# Editing an antibody Fv against the Srms SH2 domain

The chemical problem at this site is that arginines, glutamates and nonpolar side chains all share one surface. A binder has to meet charges of both signs while paying for the water it displaces. The target is the SH2 domain of the mouse tyrosine-protein kinase Srms, and the binder is an antibody Fv.

Target sequence: WYFSGISRAQAQQLLLSPANAPGAFLIRPSESSIGGYSLSVRAQAKVCHYRICMAPSGSLYLQEGQLFPSLDALLAYYKTNWKLIQNPLLQPC

Starting Fv: VH: EVQLQQSGPELVKPGASVKMSCKASGYTFTYDAVNWVKQSHGKSLEWIGRINIDDGKIFYNQKFKGKATLTVDKSSRTAHMELRSLTSADSALYFCVREIILTEDALSYWGQGTTVTVSS VL: DILLTQSPAILSVSPGERVSFSCRASQSVSDHLHWYQQRTNGSPRLVIKYANELASGIPSRFSGSGSGTDFTLSINSVESEDIADYYCQQMYGPPRTFGGGTKLEIK

Predicted starting complex, target first:
């Protein structure tokens, strides 16, 4: 699910490909933030992009009160608790 | 719906300071920042900086460091900008703009602006 | 700072004509280039985000294109309500910067 050499626009094109369905997702480096990540999720007709922030501790989050030690832990949580991102995480791209 | 209500116009003398407010309201997620933008008489737009509402972290345009001070009152969802040592160059329309941090979105929610007029 | 140069300063067209606005960046901003409309006495309003994505509530006659350094906003059939100043803005690198604007006039 991690794509190190992909832009926001490229992630969008890839996830909108007919080979992908709603719930397809990937994680990529953020283009506009040093050391940050972005979560890109295919919805019905578009791709939604979410900023993954890093606390001073090195912990990762989408929502400040909910910290994760790794991207894997973050993804596992939002696969079952996807209300915040409003799109289920069903399969990696 | 998010709305940004800015404080009223200010008429001030050179050398003084002014502090303006920007109050957010509406049912939305709490992960917001407030950006401040100056619009000068020639209609040019300049980004002053942004402040995160939840943790108070600030990013300044270097041009405005020492001129502008950004603060936030988290409990009231109100951001403030203070401009110090005012000159006629500071006469402008000042906007606050909501940024939704969660979704990496563009600046979509603009206040109505606060006019600052510096005159002797 | 990333300089955004808009041209021309003024566009004067008849109702129903197609119009295009140019924005050029001094270095690549990828697709992190946004377009705003500002009517007289109004606040800026987002029209196009990320170079080519139509913002919510914006008529389909507006479109955007480009990436990297060269960007275009287009209106395919100008209406009187489109009289405004138009600005490009980048959020790729700090400080965030705006173009100098292009005024749209209707003959």
């Amino acid at each position: 699910w991690y794509f190190s050499g992909i832009s926001r626009a490229q992630a969008q094109q890839l996830l909108l490909s007919p080979a992908n369905a709603p719930g397809a997702f990937l994680i990529r480096p953020s283009e506009s933030s040093i050391g940050g990540y972005s979560l890109s999720v295919r919805a019905q007709a578009k791709v939604c992009h979410y900023r993954i922030c890093m606390a001073p501790s090195g912990s990762l989050y989408l929502q400040e009160g909910q910290l994760f030690p790794s991207l894997d832990a973050l993804l596992a949580y939002y696969k079952t608790n996807w209300k915040l991102i409003q799109n289920p995480l069903l399969q990696p791209c | 719906e998010v709305q940004l209500q800015q404080s009223g116009p200010e008429l001030v003398k050179p050398g003084a300071s002014v502090k303006m407010s920007c109050k957010a309201s509406g049912y939305t997620f709490t992960y917001d920042a407030v950006n401040w933008v100056k619009q000068s008489h020639g209609k040019s737009l300049e980004w002053i900086g942004r402040i995160n509402i939840d943790d108070g972290k600030i990013f300044y345009n270097q041009k405005f460091k020492g001129k502008a001070t950004l603060t936030v009152d988290k409990s009231s969802r109100t951001a403030h900008m203070e401009l110090r040592s005012l000159t006629s160059a500071d006469s402008a329309l000042y906007f606050c703009v909501r940024e939704i941090i969660l979704t990496e979105d563009a600046l979509s929610y603009w206040g109505q602006g606060t006019t600052v007029t510096v005159s002797s | 700072d990333i300089l955004l140069t808009q041209s021309p300063a003024i566009l004067s067209v008849s109702p129903g004509e197609r119009v295009s606005f140019s924005c050029r960046a001094s270095q690549s901003v990828s697709d992190h280039l946004h377009w705003y409309q500002q009517r007289t006495n109004g606040s800026p309003r987002l029209v196009i985000k990320y170079a080519n994505e139509l913002a919510s509530g914006i008529p389909s006659r507006f479109s955007g294109s480009g990436s990297g350094t060269d960007f275009t906003l287009s209106i395919n059939s100008v209406e009187s309500e489109d009289i405004a100043d138009y600005y490009c803005q980048q959020m790729y690198g700090p400080p965030r910067t705006f173009g100098g604007g292009t005024k749209l006039e209707i003959k």

Every structure and outcome here comes from a prediction model, and none is a lab measurement. Numbering is sequential along each chain. Antibody residues are marked heavy or light, and the rest belong to the target. Each mutant is compared with the parent sequence, meaning the best design so far.

## Light Asp31Leu

Light Asp31, in CDR-L1, forms a salt bridge with target Arg8 but also sits near the like charge of Glu31. Leucine here is predicted to weaken binding greatly. The mutant has no reliable pose to inspect, but the salt bridge probably matters more than the repulsion.

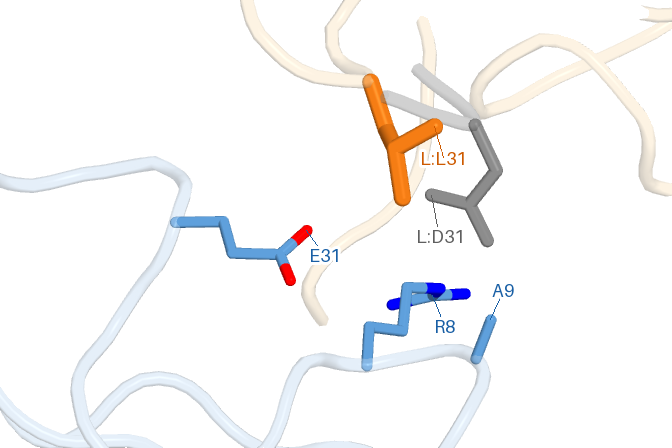
Light Asp31Leu beside Arg8, Ala9 and Glu31, with the old side chain gray, the new one orange and target residues blue. Each close-up shows one of several predicted models, with close polar atoms joined by dashes; the discussion ignores those that don't recur across predictions.

## Heavy Thr103Asn

Heavy Thr103, in CDR-H3, rests against Tyr50 on a target strand. With asparagine, the modelled interaction gets much weaker. No dependable pose emerges. Threonine's methyl group and branched shape may suit the aromatic ring better than a polar amide does.

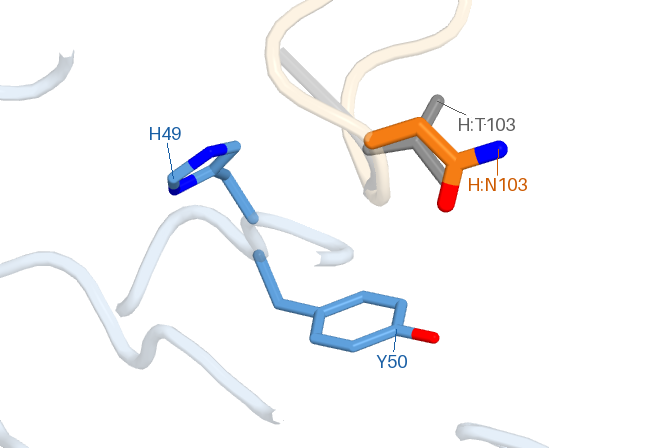
Heavy Thr103Asn with target His49 and Tyr50.

## Heavy Thr103Asn/light Tyr50Trp

The same CDR-H3 edit, at the contact with target Tyr50, is paired with a larger ring at light Tyr50, which lies against Arg8 from CDR-L2. This mutant is expected to be a much weaker binder, and its placement is uncertain. Asparagine alone does comparable damage, so we learn only that tryptophan does not rescue it.

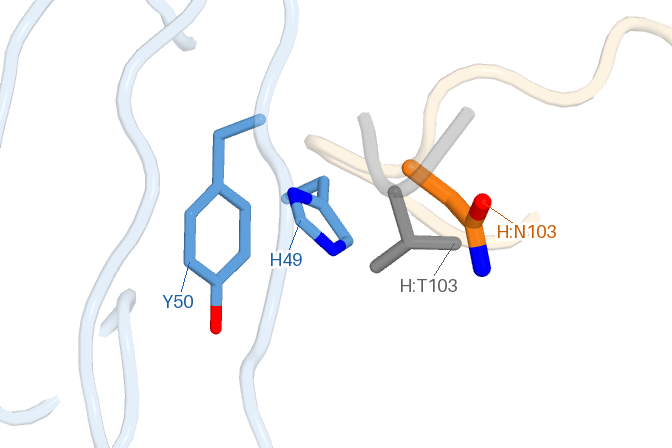
The heavy Thr103Asn edit of the pair, near target His49 and Tyr50.

## Heavy Ile101Glu

Heavy Ile101, in CDR-H3, touches target Arg51 and hydrogen bonds to it through the backbone. Glutamate is predicted to weaken binding sharply, leaving no trustworthy pose. An acid near an arginine looks attractive, but heavy Glu99 already pairs with Arg51, and another may add desolvation cost while giving up nonpolar contact.

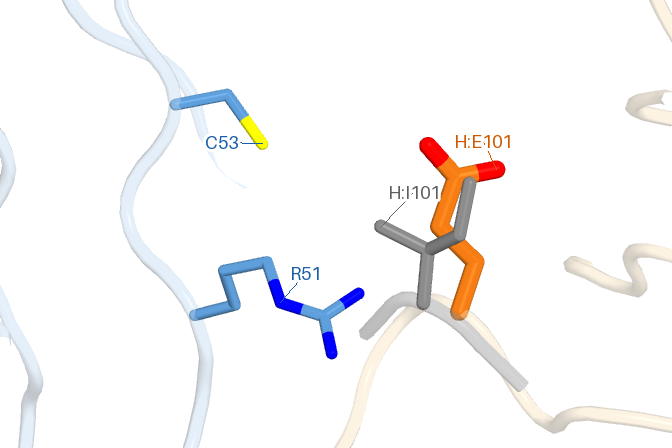
Heavy Ile101Glu next to target Arg51 and Cys53.

## Heavy Glu99Trp

Heavy Glu99 supplies that CDR-H3 salt bridge to Arg51. When it becomes tryptophan, the modelled interaction gets far weaker. The model cannot settle on a pose. Losing the countercharge is a likely cause, and the bulky ring may also crowd the loop.

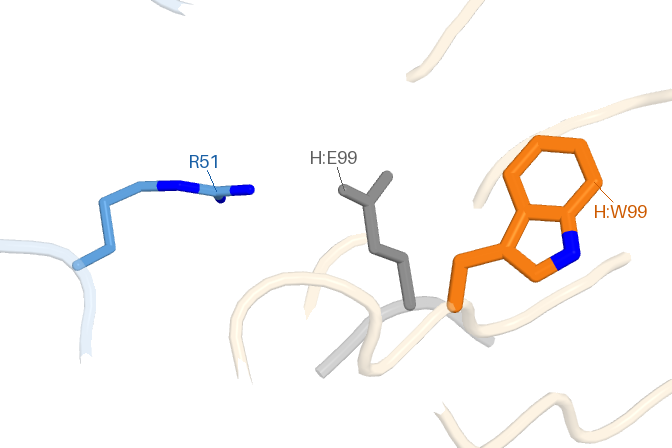
Heavy Glu99Trp and target Arg51, with the mutant laid onto the earlier design's pose.

## Heavy Tyr31Ala

Heavy Tyr31, in CDR-H1, lies against target Gln63 and Glu64 and hydrogen bonds to the Glu64 backbone. Trimming it to alanine leaves predicted binding about the same. Alanine makes no persistent contact, so the tyrosine's contacts apparently contribute little. The parent sequence stays.

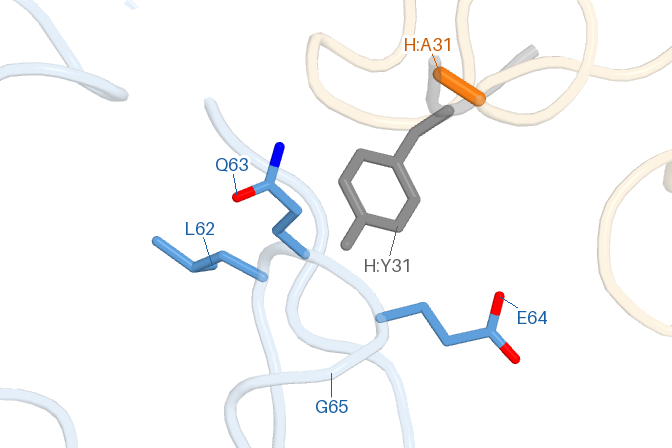
Heavy Tyr31Ala near target Leu62, Gln63, Glu64 and Gly65.

## Heavy Asp54Gly

Heavy Asp54, in CDR-H2, holds its negative charge close to target Glu64. Glycine is predicted to strengthen binding. It only grazes Glu64, while neighbouring heavy Asp55 gains a backbone hydrogen bond to that residue. Relief of repulsion is the simplest explanation, perhaps helped by glycine's backbone freedom. This edit enters the parent sequence.

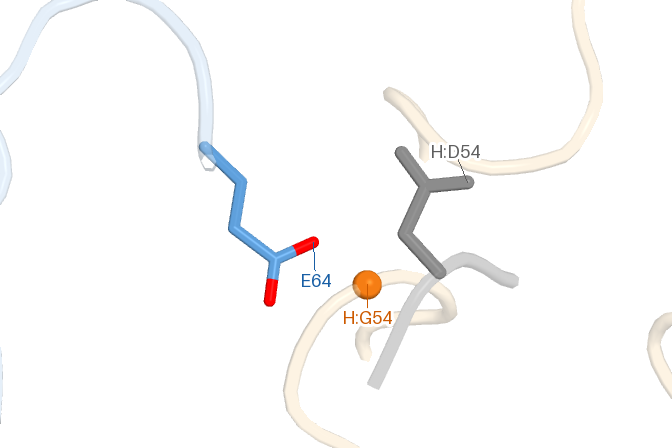
Heavy Asp54Gly beside target Glu64.

## Heavy Leu102Asn

Heavy Leu102, in CDR-H3, nestles against target Tyr50, Leu62 and Leu84, and its backbone hydrogen bonds to that of Arg51. The asparagine mutant is expected to be a far weaker binder. Its pose is unresolved, but an amide among these nonpolar groups would plausibly lose its water and find no replacement partners.

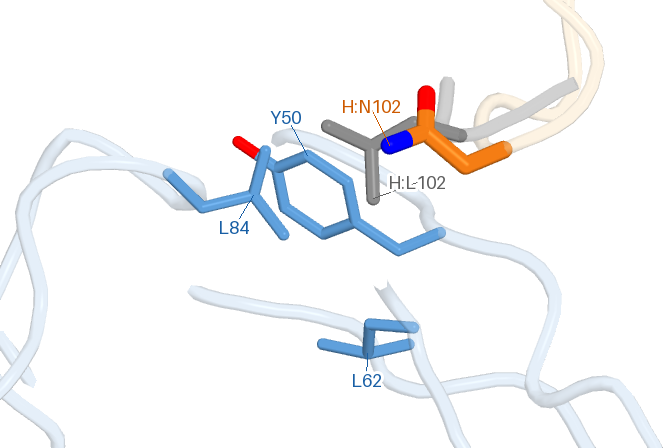
Heavy Leu102Asn with target Tyr50, Leu62 and Leu84.

## Heavy Glu104Tyr

Heavy Glu104, in CDR-H3, forms a salt bridge with target Arg28, hydrogen bonds to Ser38 and touches Tyr50 and Arg51. Tyrosine makes the modelled interaction much weaker. It hydrogen bonds to target Ser30 and still touches Arg51, but the Arg28 and Ser38 links are gone. A neutral phenol seems a poor substitute where an arginine needs a countercharge.

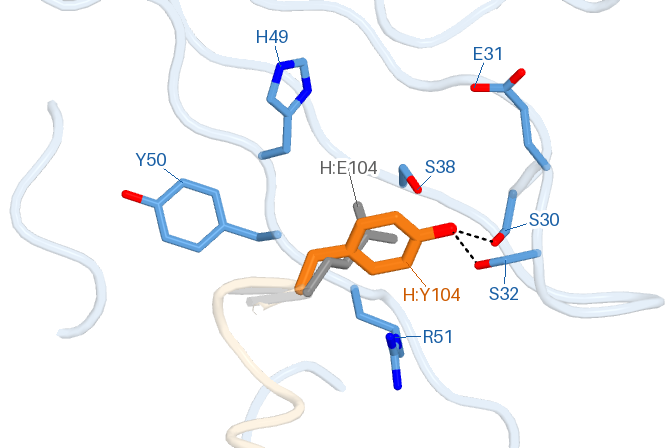
Heavy Glu104Tyr among target Ser30, Ser38, His49, Tyr50 and Arg51.

## Heavy Ile101Leu/light Pro94Leu

Heavy Ile101 has its backbone hydrogen bond to Arg51, while light Pro94, in CDR-L3, has no steady contact. Together, the two leucines are predicted to strengthen binding.

Heavy Leu101 only brushes Arg51, but light Leu94 reaches target Ser33 and Ile34, and heavy Phe59 also meets Ile34. Heavy Thr103 gains a backbone hydrogen bond to Arg51. Heavy Glu104 trades its packing on target Tyr50 and Arg51 for a salt bridge with Arg8. Covering the nonpolar Ile34 may help, though neither edit is tested alone. Both are carried forward.

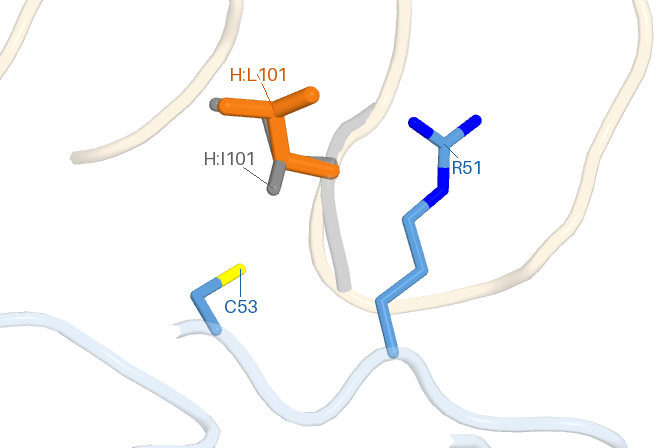
The heavy Ile101Leu edit of the pair, near target Arg51 and Cys53.

## Light Ser30Tyr

Light Ser30, in CDR-L1, hydrogen bonds to target Glu31. With tyrosine, the design is expected to be a weaker binder. The new residue hardly touches Glu31, probably because the ring carries its hydroxyl too far out to keep the bond.

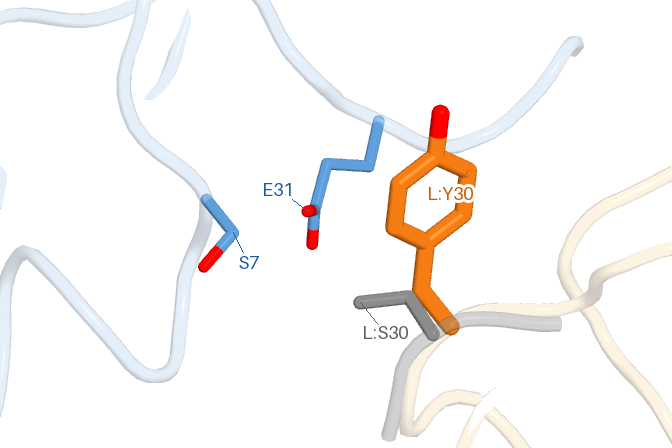
Light Ser30Tyr with target Ser7 and Glu31.

## Heavy Asp55Tyr

Heavy Asp55, in CDR-H2, now makes only glancing contact with target Tyr61 and Glu64. On changing it to tyrosine, the modelled interaction gets stronger. The ring lies against Ala55, Pro56, Tyr61 and Glu64. Heavy Asn52 gains a hydrogen bond to Tyr61, and heavy Ile100 a backbone hydrogen bond to Arg51. The edit probably helps by covering a largely nonpolar patch while removing another acid near Glu64. It joins the parent sequence.

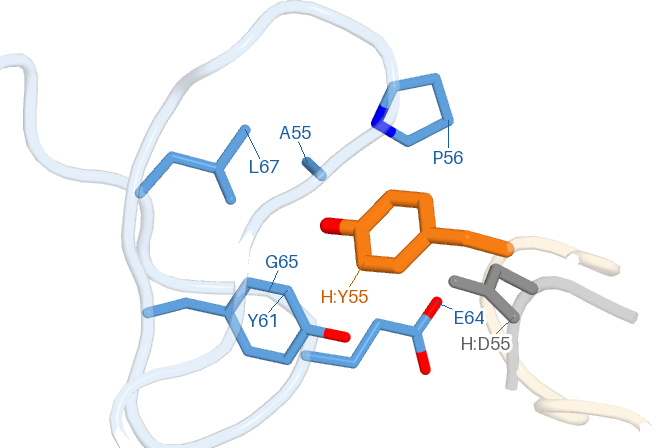
Heavy Asp55Tyr with target Ala55, Pro56, Tyr61 and Glu64.

## Heavy Leu102Met/light Met91Tyr

Heavy Leu102 now contacts target Tyr50 and Leu84 and keeps its backbone bond to Arg51. Light Met91, in CDR-L3, just reaches Ser32. The pair of edits is predicted to weaken binding substantially.

Methionine keeps leucine's contacts and adds Leu62, and the tyrosine rests on Ser32. However, heavy Arg50 leaves Ile34, and the hydrogen bonds from heavy Asn52 to Tyr61 and heavy Ile100 to Arg51 disappear. The wider interface may shift, but neither edit can be singled out.

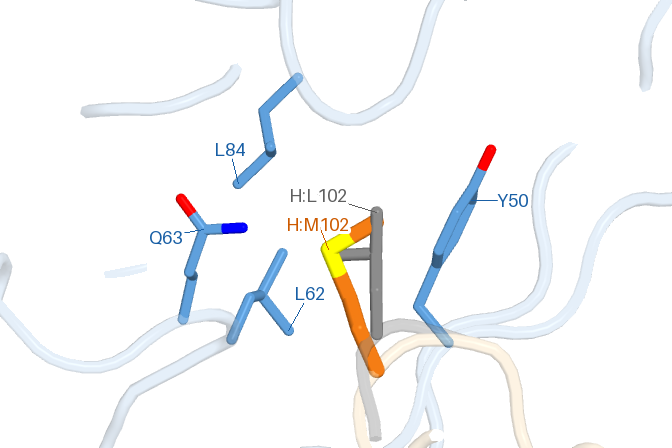
The heavy Leu102Met edit of the pair, with target Tyr50, Leu62, Gln63 and Leu84.

## Heavy Tyr55Ile/light Leu94Ile

Heavy Tyr55 covers target Ala55, Pro56, Tyr61 and Glu64, and light Leu94 covers Ser33 and Ile34. With isoleucine at both, the modelled interaction is essentially unchanged. Heavy Ile55 retains Pro56 and Tyr61, and light Ile94 retains both partners. Heavy Tyr31 picks up Glu64, and heavy Leu101 gains packing and a backbone hydrogen bond with Arg51. Nonpolar bulk may matter more than exact shape at these positions. The parent sequence is kept.

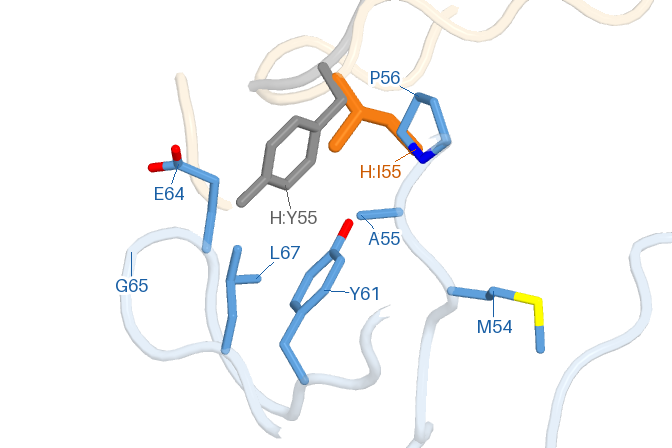
The heavy Tyr55Ile edit of the pair, near target Ala55, Pro56, Tyr61 and Glu64.

## Heavy Tyr31Gln/light His32Val

Heavy Tyr31 touches target Gln63, while light His32, in CDR-L1, both lies against Glu31 and hydrogen bonds to it. This mutant is expected to be a much weaker binder.

Glutamine keeps Gln63 and bonds to the Leu62 backbone, but valine scarcely reaches Glu31. Heavy Asp105 gains a backbone hydrogen bond to Arg51, and light Met91 replaces light Tyr92 in one to Ser33. The light Asp31 salt bridge to Arg8 and the heavy Asn52 bond to Tyr61 are lost. Since heavy Tyr31 tolerated alanine earlier, valine is the likelier cause, though it is not isolated.

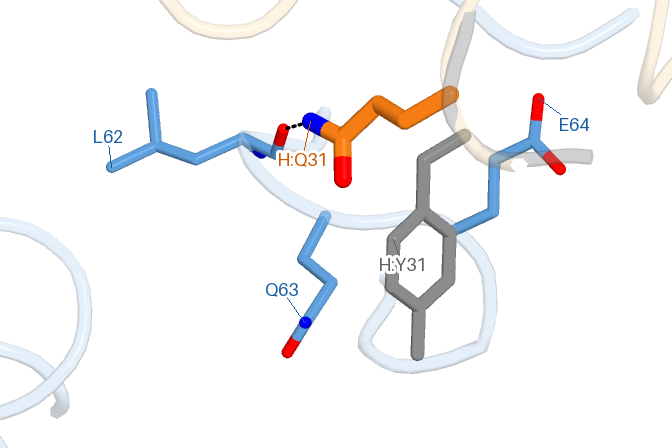
The heavy Tyr31Gln edit of the pair, beside target Leu62, Gln63 and Glu64.

## Light Gly93Glu

Light Gly93, in CDR-L3, skims target Ser33. Glutamate is predicted to weaken binding. It finds no steady partner, and although light Glu53 gains a hydrogen bond to Gln12, heavy Arg50 and heavy Phe59 lose Ile34, and heavy Asn52 loses its Tyr61 bond. The loop may need glycine's small size or flexibility.

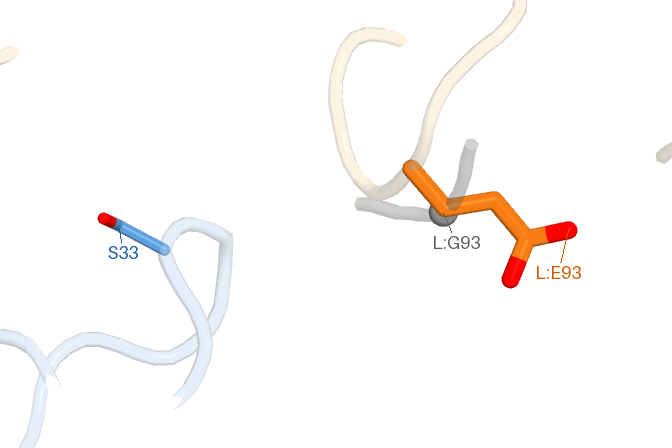
Light Gly93Glu near target Ser33.

## Heavy Glu99Asp

Heavy Glu99 now lies along Arg51 as well as pairing with its charge. Shortened to aspartate, it gives a weaker modelled interaction. The salt bridge survives, but the packing goes, as do the hydrogen bonds from heavy Thr103 to Arg51 and heavy Asn52 to Tyr61. Taken with the tryptophan mutant, this suggests that both charge and reach matter.

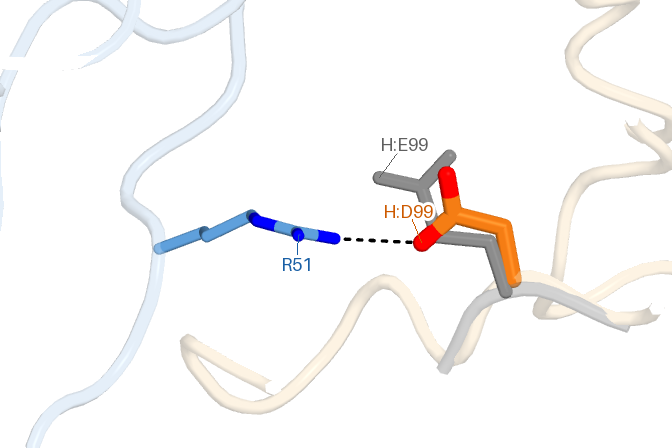
Heavy Glu99Asp beside target Arg51.

## Light Tyr50Asp/light Tyr92Glu

Light Tyr50 lies against target Arg8. Light Tyr92, in CDR-L3, rests on Glu31 and makes backbone hydrogen bonds with Ser33. Replacing both with acids is predicted to weaken binding greatly.

Light Asp50 forms a salt bridge with Arg8, but light Glu92 has almost no contact with Glu31 and loses Ser33. Heavy Tyr31 regains Glu64, and heavy Glu104 adds a backbone bond to Arg8. Meanwhile heavy Ile100 and heavy Thr103 lose their Arg51 bonds, and heavy Asn52 its Tyr61 bond. Repulsion from Glu31 is a plausible cause, though the two edits cannot be separated.

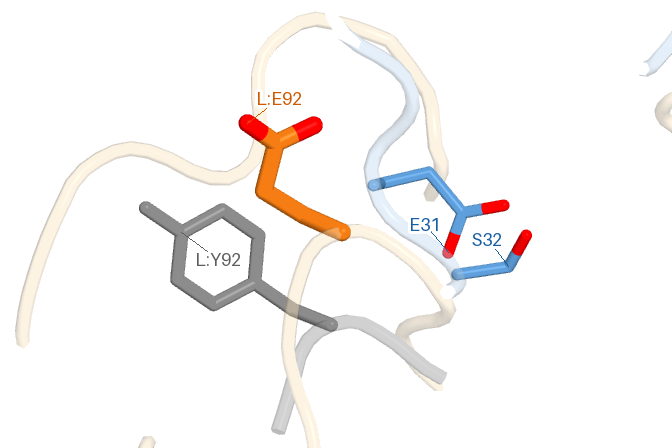
The light Tyr92Glu edit of the pair, with target Glu31 and Ser32.

## The resulting design

The best design carries heavy Asp54Gly/Ile101Leu/Asp55Tyr and light Pro94Leu. It is expected to be a far stronger binder than the starting Fv, and its interface is modelled with confidence.

Final Fv: VH: EVQLQQSGPELVKPGASVKMSCKASGYTFTYDAVNWVKQSHGKSLEWIGRINIGYGKIFYNQKFKGKATLTVDKSSRTAHMELRSLTSADSALYFCVREILLTEDALSYWGQGTTVTVSS VL: DILLTQSPAILSVSPGERVSFSCRASQSVSDHLHWYQQRTNGSPRLVIKYANELASGIPSRFSGSGSGTDFTLSINSVESEDIADYYCQQMYGLPRTFGGGTKLEIK

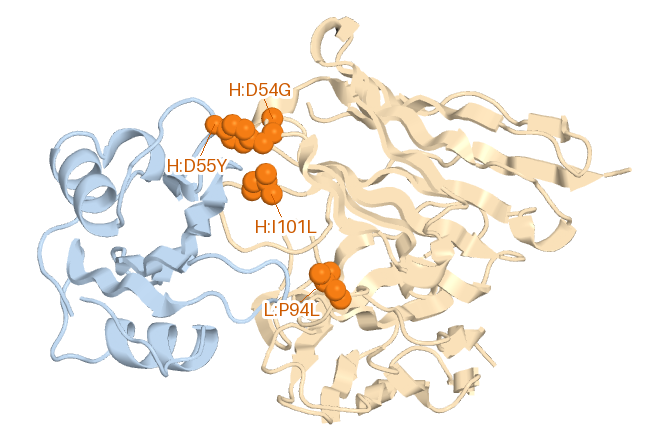
The whole final complex, with the target pale blue, the binder pale orange and side chains that differ from the start as orange spheres.

## What this target wants from a binder

The predictions favor a CDR-H3 that runs along the target strand from His49 to Arg51, held by backbone hydrogen bonds. They favor glutamate at heavy 99 for Arg51 and at heavy 104 for Arg28, Ser38 and Arg8. Between these, they prefer a nonpolar residue at heavy 101, leucine at heavy 102 against target Tyr50 and Leu84, and threonine at heavy 103.

On the light chain, they favor aspartate at 31 for Arg8, serine at 30 and probably histidine at 32 for target Glu31, and glycine at 93. Nonpolar bulk suits heavy 55, over Pro56 and Tyr61, and probably light 94, over Ile34. Heavy 31 appears permissive.

The models argue against acids facing Glu64, amides at heavy 102 or 103, and trading established salt bridges for bulk. Despite the target's arginines, they also discourage adding acids indiscriminately, since the useful ones each have a specific partner and the length to reach it.